Client: The target is an ATP-binding cassette domain-containing protein from Chloroflexota.

Target sequence: MKLESILSCSGVSVSYTQNNSNVPVVSDVSFSVARGEIVSVIGRSGVGKTTLLRLAAGSLNPNEGLVTVCGTAPENARKDKLIGLVSQEDSLLPWLTVEGNIRISLTMGRTLQESHIDPIDVIIESVGLLKYSGFYPHQLSAGMKQRVAIARAFIHKPDLILLDEPFGHLDEITRTVLRETLIGLCRETKTSVLLVTHSIDEALAVSDRVLTLAGIPSTLTNQMNIDEVSRSDLASRNLLLESLSFERVN

Starting minibinder: MKTVEEYFEEFLEEIIEKLKENKEELKEDSEDLEILIAEIIEEPFEEFVEKVGDDDDLDSFSFYFYTHNYLANIKEDVVKEIEELRK

Structure prediction before any mutation:
Amino acid sequence: MKLESILSCSGVSVSYTQNNSNVPVVSDVSFSVARGEIVSVIGRSGVGKTTLLRLAAGSLNPNEGLVTVCGTAPENARKDKLIGLVSQEDSLLPWLTVEGNIRISLTMGRTLQESHIDPIDVIIESVGLLKYSGFYPHQLSAGMKQRVAIARAFIHKPDLILLDEPFGHLDEITRTVLRETLIGLCRETKTSVLLVTHSIDEALAVSDRVLTLAGIPSTLTNQMNIDEVSRSDLASRNLLLESLSFERVN
Amino acid sequence: MKTVEEYFEEFLEEIIEKLKENKEELKEDSEDLEILIAEIIEEPFEEFVEKVGDDDDLDSFSFYFYTHNYLANIKEDVVKEIEELRK
Repeated sequence: MKLESILSCSGVSVSYTQNNSNVPVVSDVSFSVARGEIVSVIGRSGVGKTTLLRLAAGSLNPNEGLVTVCGTAPENARKDKLIGLVSQEDSLLPWLTVEGNIRISLTMGRTLQESHIDPIDVIIESVGLLKYSGFYPHQLSAGMKQRVAIARAFIHKPDLILLDEPFGHLDEITRTVLRETLIGLCRETKTSVLLVTHSIDEALAVSDRVLTLAGIPSTLTNQMNIDEVSRSDLASRNLLLESLSFERVN
Repeated sequence: MKTVEEYFEEFLEEIIEKLKENKEELKEDSEDLEILIAEIIEEPFEEFVEKVGDDDDLDSFSFYFYTHNYLANIKEDVVKEIEELRK
């Protein structure tokens, strides 16, 4: 176990109440994300990938087990702005400019010290939008909107970035460029990442480790460490594809 | 202290009021319409942020969750009001 785990899940189980009964979603899930590590979770739709993100974000408490972010409860880490989120929906406010949308992460919730905040033009430039700072969302392409969402997530210098299918409705070229931009930022700042996706190609392209969430209730059924050979290896891709197979009931 | 839902309800009411105050400008058929709408909403939004700004329970995640739930409703109501005003 590394001394600087940014995200830690230990024996985590989650059930939801439905029709007066508990419906287990994930069971006995354990994993960690080290500082600067990029970890992906793959799984079929509906297996609980978003549940893991909500646990990390502190918007959902586990029924069993423990989740910590930066050594504290995820809710506290979230309120201290140590966590950023980029989701498939950019969720930009249409009445704010590019700059306005990015700045809202600083104005809502707890006030950060000015010494912890770079000039906003620095982050806008890092995502390639400096010339568009005064533009509104309707004046932007889908890829540009996601760049705004990335800048919004990074402006408060989080230790952990949560990615929820962040490139899902973008064309291949736009997705590739945007992925490189996002991962480049994460690597430069040594920001830890938890990425949930059903795309094996996306997970292989960016991750240091890939975890498979599968079963009913879902558990982590596989882990693969990724290096430069694994990223382009058809055998590695096929192993991940096989890991998405439905597990037989015990 | 107001709930997040109450803050958003007040925000929508202020948006609708401002749209009505700008009825004649909204009737213009131009590519600037979206910018005009954004400018009209910006002032009510600044007041909204000021009213909720120091509430620790409205962090950026909570804000995005609530805007996602209410943004579709706000857009629908605003579009309906603009369509009526442009008749």

Consultant: All structures and binding outcomes here are computed predictions, not measurements.

Client: What do the binder mutations Glu42Asp in helix 2 and His68Phe in helix 3 do?

Consultant: The starting design has no reliable placement on the target, so its contacts are unknown. This variant is a poorer predicted binder. It cannot be placed reliably either, leaving the decline unexplained.

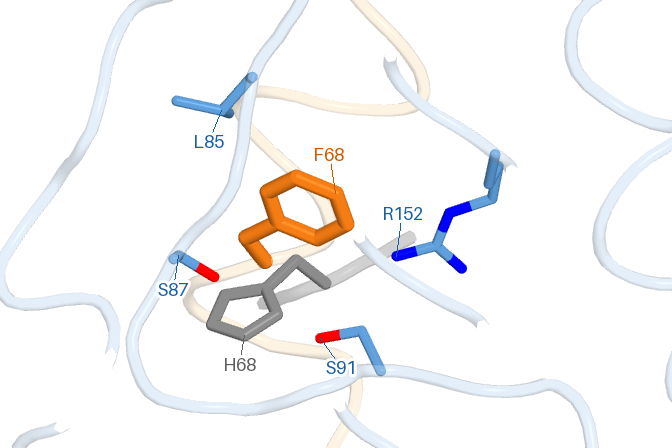
His68Phe near target Leu85, Ser87, Ser91 and Arg152, with the old binder overlaid on the new pose (old side chain gray, new orange, target residues blue). Dashes in these pictures mark polar contacts in a single prediction; the discussion ignores those that don't recur across predictions.

Client: What about Ala38Glu and Val49Phe in helix 2, with Phe63Met in helix 3?

Consultant: Binding is expected to be weaker than for the start. The placement remains uncertain, so contacts offer no explanation.

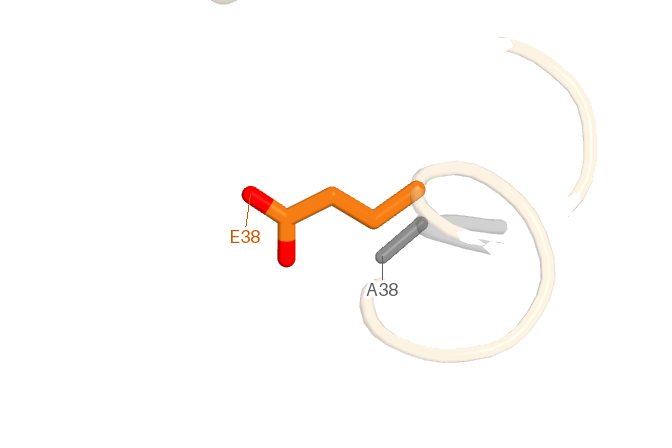
Ala38Glu, with the old binder overlaid on the new pose and no target residue close enough to draw.

Client: And Ile35Thr in helix 2, with Phe61Ile and His68Glu in helix 3?

Consultant: This is a better predicted binder and becomes the working design. A credible pose emerges: Thr35 rests against target Tyr136 and hydrogen-bonds to His138, while Ile61 nestles among target Arg78, Ile83, Gly84 and Leu85. Glu68 has no consistent partner. Polar and hydrophobic pairing may both help, but no single mutation can take the credit.

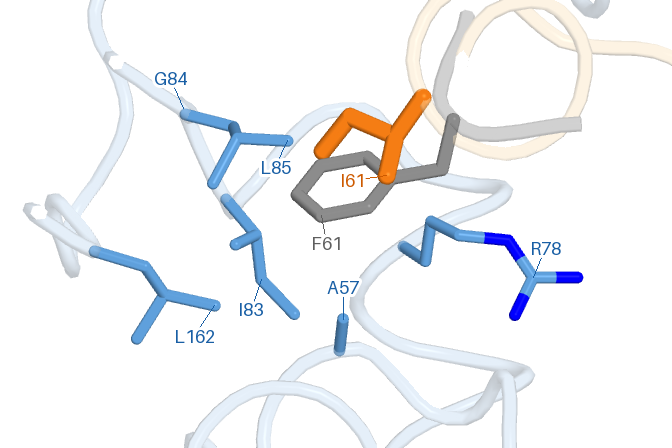
Phe61Ile among target Arg78, Ile83, Gly84 and Leu85.

Client: How do Ser60Asp and Glu76Arg, both in helix 3, fare?

Consultant: Ser60 touches target Ser105; Glu76 makes no lasting contact. The pair is expected to give a stronger binder and is kept. Asp60 adds a hydrogen bond to target Ser105 and a salt bridge to Lys81. Arg76 stays unengaged, so the new carboxylate is the likelier cause, though it is not isolated.

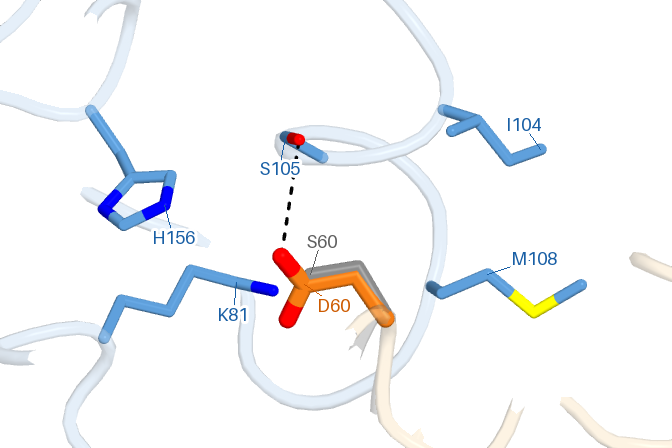
Ser60Asp near target Lys81, Ser105 and His156.

Client: Next, Asp54Gly in the loop before helix 3, with Asp60Glu and Phe65Ile?

Consultant: Asp54 has no regular partner, Asp60 holds target Lys81 and Ser105, and Phe65 covers target Arg54, Ala57, Ser59 and Leu85. The result is a poorer predicted binder. Gly54 grazes target Gly109, Glu60 pairs with target Arg152 instead of Lys81, and Ile65 only brushes target Ser59. Lost packing or the redirected salt bridge could be responsible.

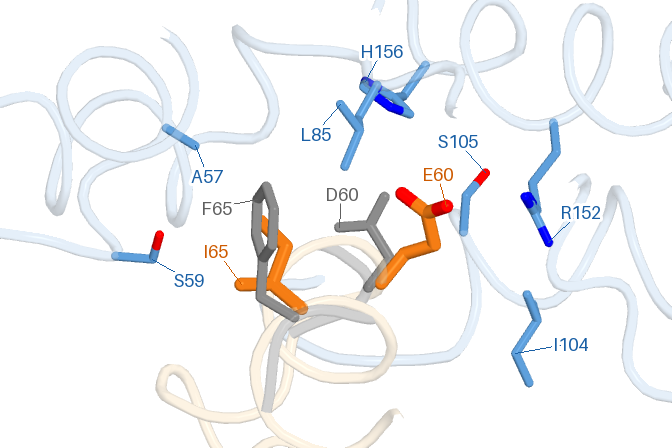
Asp60Glu and Phe65Ile with target Ser59, Leu85, Ser105 and Arg152.

Client: What does Phe11Ile do alone?

Consultant: Phe11, in helix 1, lies against target Trp95. The mutant is expected to be a much weaker binder. Ile11 loses that contact, and binder Leu71 leaves target Leu93. The shorter, branched side chain probably cannot reach the tryptophan as the ring does.

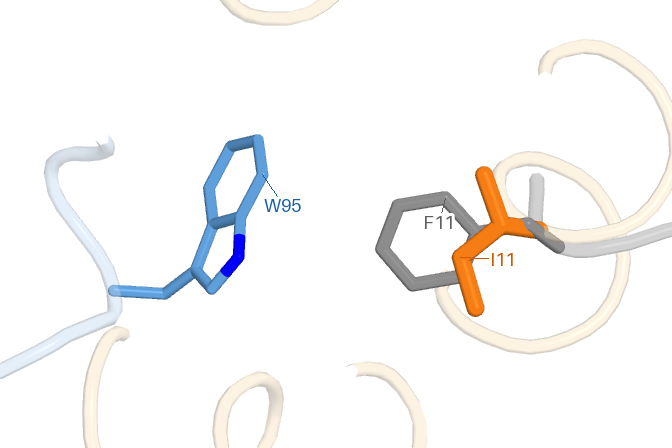
Phe11Ile beside target Trp95.

Client: And Asp59Tyr, in the loop?

Consultant: Asp59 forms a salt bridge with target Arg78. Replacing it gives a far poorer predicted binder. Tyr59 touches target Arg78 and Met108, but the binder shifts, and its Asp60 switches from target Lys81 to Arg78. The original charge pair may help set the binder's position.

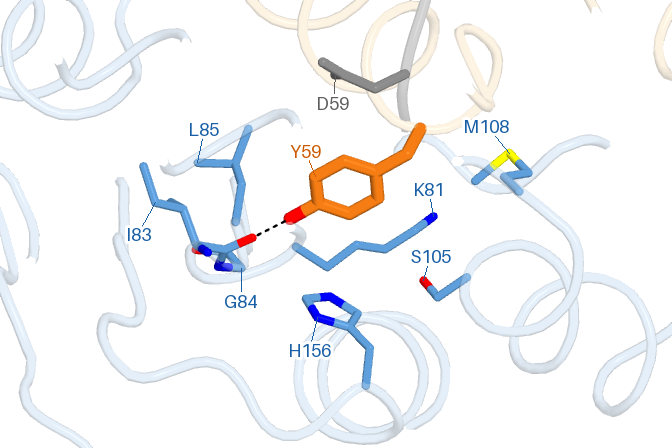
Asp59Tyr with target Lys81, Ser105 and Met108.

Client: How about Ile61Val with Phe65Trp?

Consultant: Both original residues sit around target Leu85. Predicted binding is about the same, and the working design stays. Val61 gives up target Ile83 and Gly84, and Trp65 gives up target Arg54, while binder Asp60 gains a hydrogen bond to target His156. The patch may tolerate different hydrophobic shapes, or the effects may cancel.

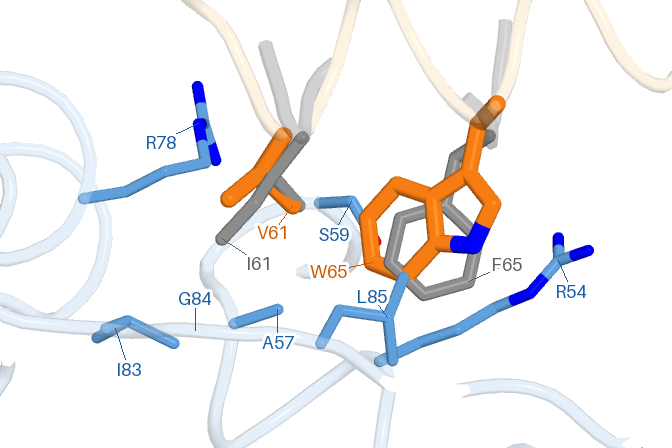
Ile61Val and Phe65Trp near target Ala57, Ser59, Arg78 and Leu85.

Client: What happens with Gly53Lys?

Consultant: This loop glycine only skims target Gly109. The mutant is a better predicted binder and is carried forward. Lys53 leans on target Thr107 and makes a backbone-to-backbone hydrogen bond with Gly109. Binder Val49 and Val52 now reach target Met108, although the salt bridge to target Lys81 goes. The gain seems to reflect a better-seated loop more than the added charge.

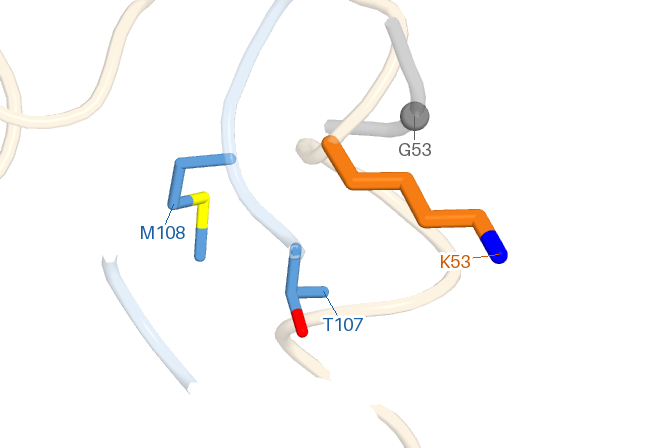
Gly53Lys beside target Thr107 and Met108.

Client: And a step combining Phe11Tyr, Phe63Ile and Glu68Asp?

Consultant: Phe11 meets target Trp95, Phe63 contacts target Leu93, Ile104 and Met108, and Glu68 by now hydrogen-bonds to target Ser91. A much weaker binder is expected. No dependable pose remains, so the cost cannot be traced to one mutation.

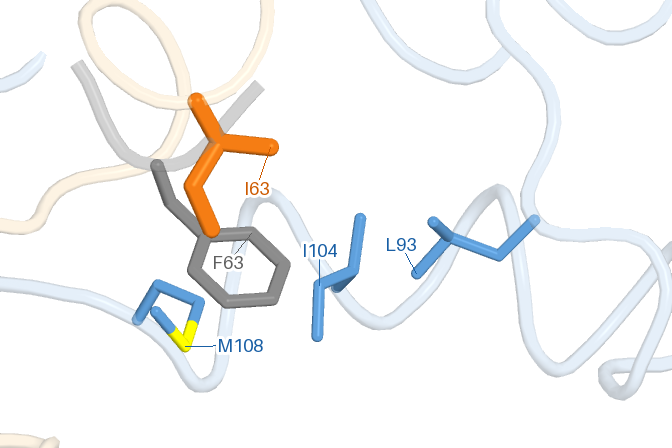
Phe63Ile with target Leu93, Ile104 and Met108.

Client: What about Phe45His, in helix 2?

Consultant: Phe45 sits among target Leu93, Trp95, Leu96 and Ile104. Histidine makes this a far poorer predicted binder. It hydrogen-bonds to target Trp95 and still touches Leu96, but loses Leu93 and Ile104. A smaller, polar ring apparently suits this greasy patch badly, even with a hydrogen bond.

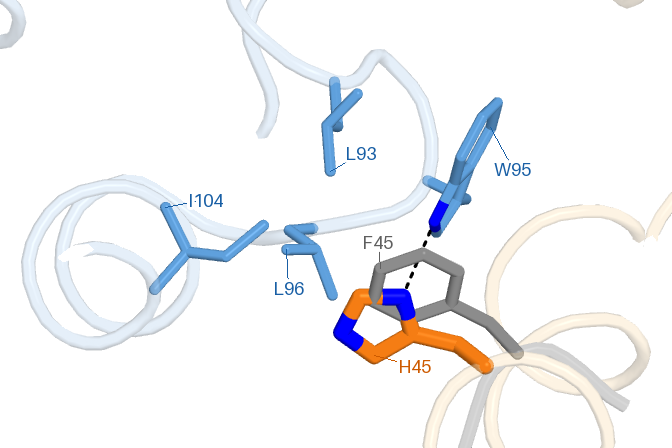
Phe45His among target Leu93, Trp95, Leu96 and Ile104.

Client: Next, Asp59Ile with Tyr64Trp and Ile74Val?

Consultant: Asp59 pairs with target Arg78. In helix 3, Tyr64 touches target Ile104 and Arg152 and hydrogen-bonds to the Asn101 backbone, while Ile74 meets target Trp95. This variant is expected to be a weaker binder. Val74 keeps its partner, but Ile59 cannot form the salt bridge and Trp64 finds no stable contact. Either loss could matter.

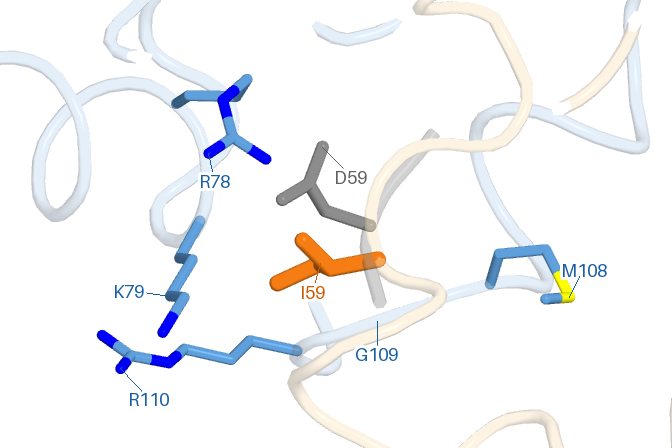
Asp59Ile near target Arg78 and Lys79.

Client: How do Glu34Phe and Phe45Met, both in helix 2, turn out?

Consultant: Glu34 lies against target His138, and Phe45 fills the hydrophobic patch. Together the mutations yield a far poorer predicted binder. Its placement is too uncertain to show why.

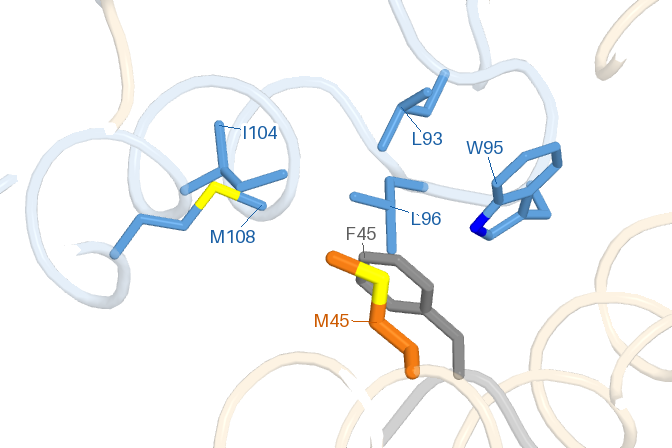
Phe45Met with target Leu93, Trp95, Leu96, Ile104 and Met108.

Client: And Phe45Met by itself?

Consultant: Starting from the same Phe45 contacts, it too is expected to be a much weaker binder. Met45 retains target Leu93 and Leu96 but misses Trp95 and Ile104. Hydrophobicity alone seems insufficient; the broad, rigid ring probably matters.

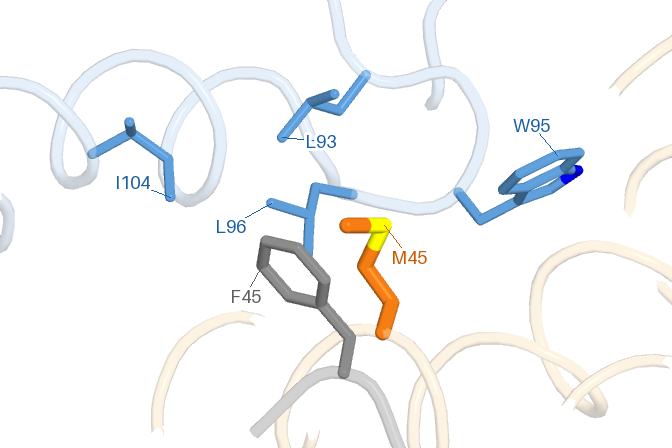
Phe45Met among target Leu93, Trp95, Leu96 and Ile104.

Client: What of Lys53Leu, Asp59Ser and Tyr64Phe?

Consultant: The original residues make polar links to target Gly109, Arg78 and Asn101, respectively. This is a far poorer predicted binder. The pose moves and all those links vanish: Leu53 touches target Thr107 and Met108, Ser59 touches target Lys79, and Phe64 disengages. The losses plausibly add up, but their shares are unknown.

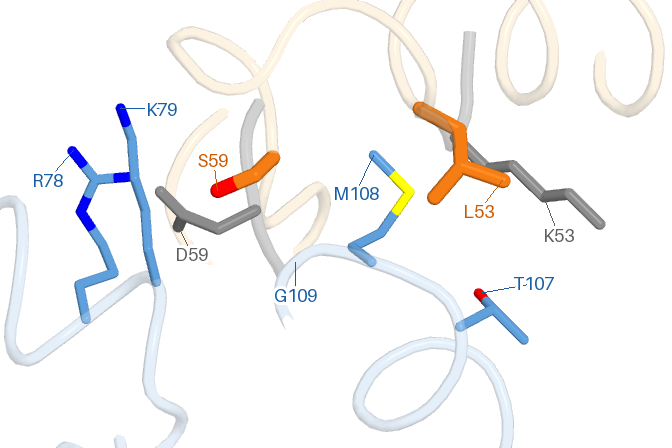
Lys53Leu and Asp59Ser near target Arg78, Lys79, Thr107 and Met108.

Client: And Phe45Met with Tyr64His and Phe65Tyr?

Consultant: Phe45 and Tyr64 share target Ile104, while Phe65 now contacts target Ser59 and Leu85. A weaker binder is expected, so the working design stands. Met45 reaches only target Trp95 and Leu96, His64 hydrogen-bonds to target Ser87 and Arg152, and Tyr65 keeps target Leu85. The drop is milder than with Phe45Met alone, suggesting partial compensation.

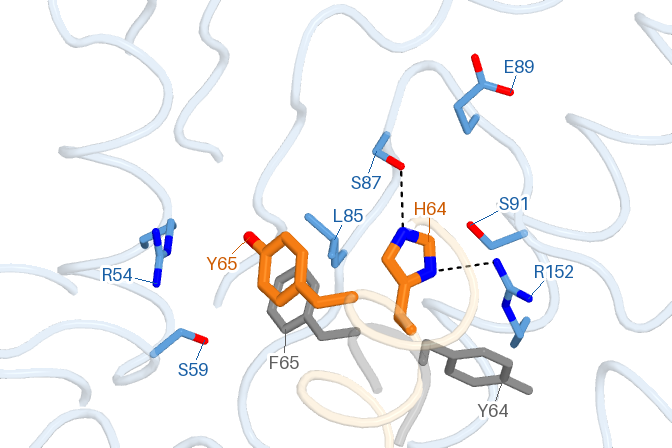
Tyr64His and Phe65Tyr near target Leu85, Ser87 and Arg152.

Client: What does Tyr64Leu do?

Consultant: Tyr64 contacts target Asn101, Ile104 and Arg152. Leucine gives a better predicted binder and is kept. It touches only target Arg152, so the tyrosine's hydrogen bond appears dispensable. Binder Lys53 and Leu58 take over from Val49 and Val52 against target Met108. A smaller side chain may let the loop resettle, but the contacts do not clearly explain the gain.

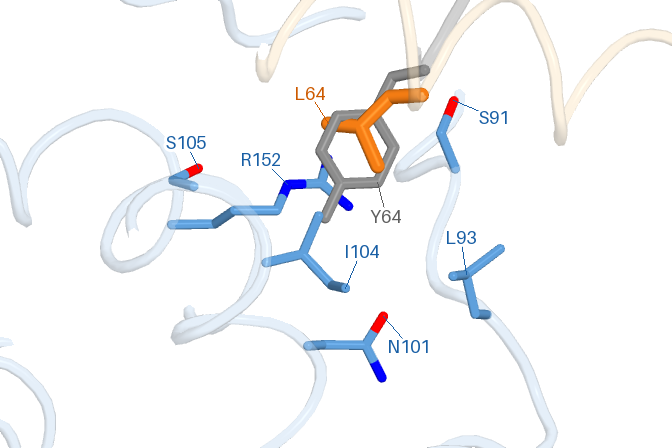
Tyr64Leu near target Asn101, Ile104 and Arg152.

Client: Which design is best overall?

Consultant: This working design, carrying Ile35Thr, Gly53Lys, Ser60Asp, Phe61Ile, Tyr64Leu, His68Glu and Glu76Arg. It is a far better predicted binder than the start, with a confidently modelled interface.

Final sequence: MKTVEEYFEEFLEEIIEKLKENKEELKEDSEDLETLIAEIIEEPFEEFVEKVKDDDDLDDISFLFYTENYLANIKRDVVKEIEELRK

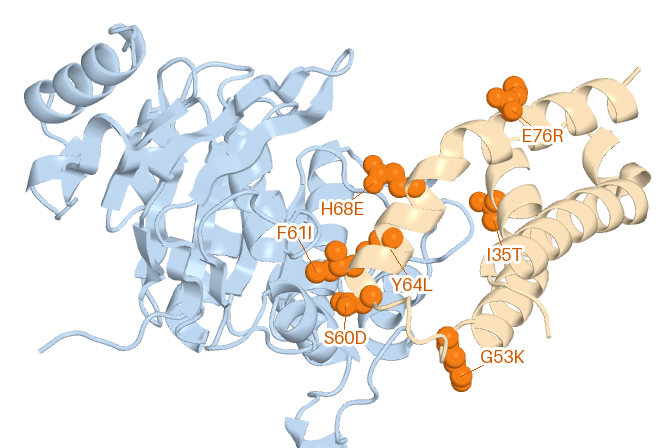
The final complex, with the target pale blue, the binder pale orange and side chains changed from the start as orange spheres.

Client: So what does this target want from a binder?

Consultant: The predictions favor phenylalanine at binder positions 11 and 45, against the hydrophobic patch around target Trp95, and aspartate at 59, facing target Arg78. They also favor Lys53 in the loop beside target Met108 and leucine over tyrosine at 64. Single mutations support each of these choices.

Evidence from combined mutations is less direct. It points to hydrogen-bonding side chains at binder positions 35 and 60, and hydrophobic ones at 61, 63 and 65, facing target Leu85, Ile104 and Met108.

The predictions argue against isoleucine at 11, histidine or methionine at 45, and removing the charge at 59. On this surface, an extra hydrogen bond is not expected to make up for lost aromatic packing around target Trp95.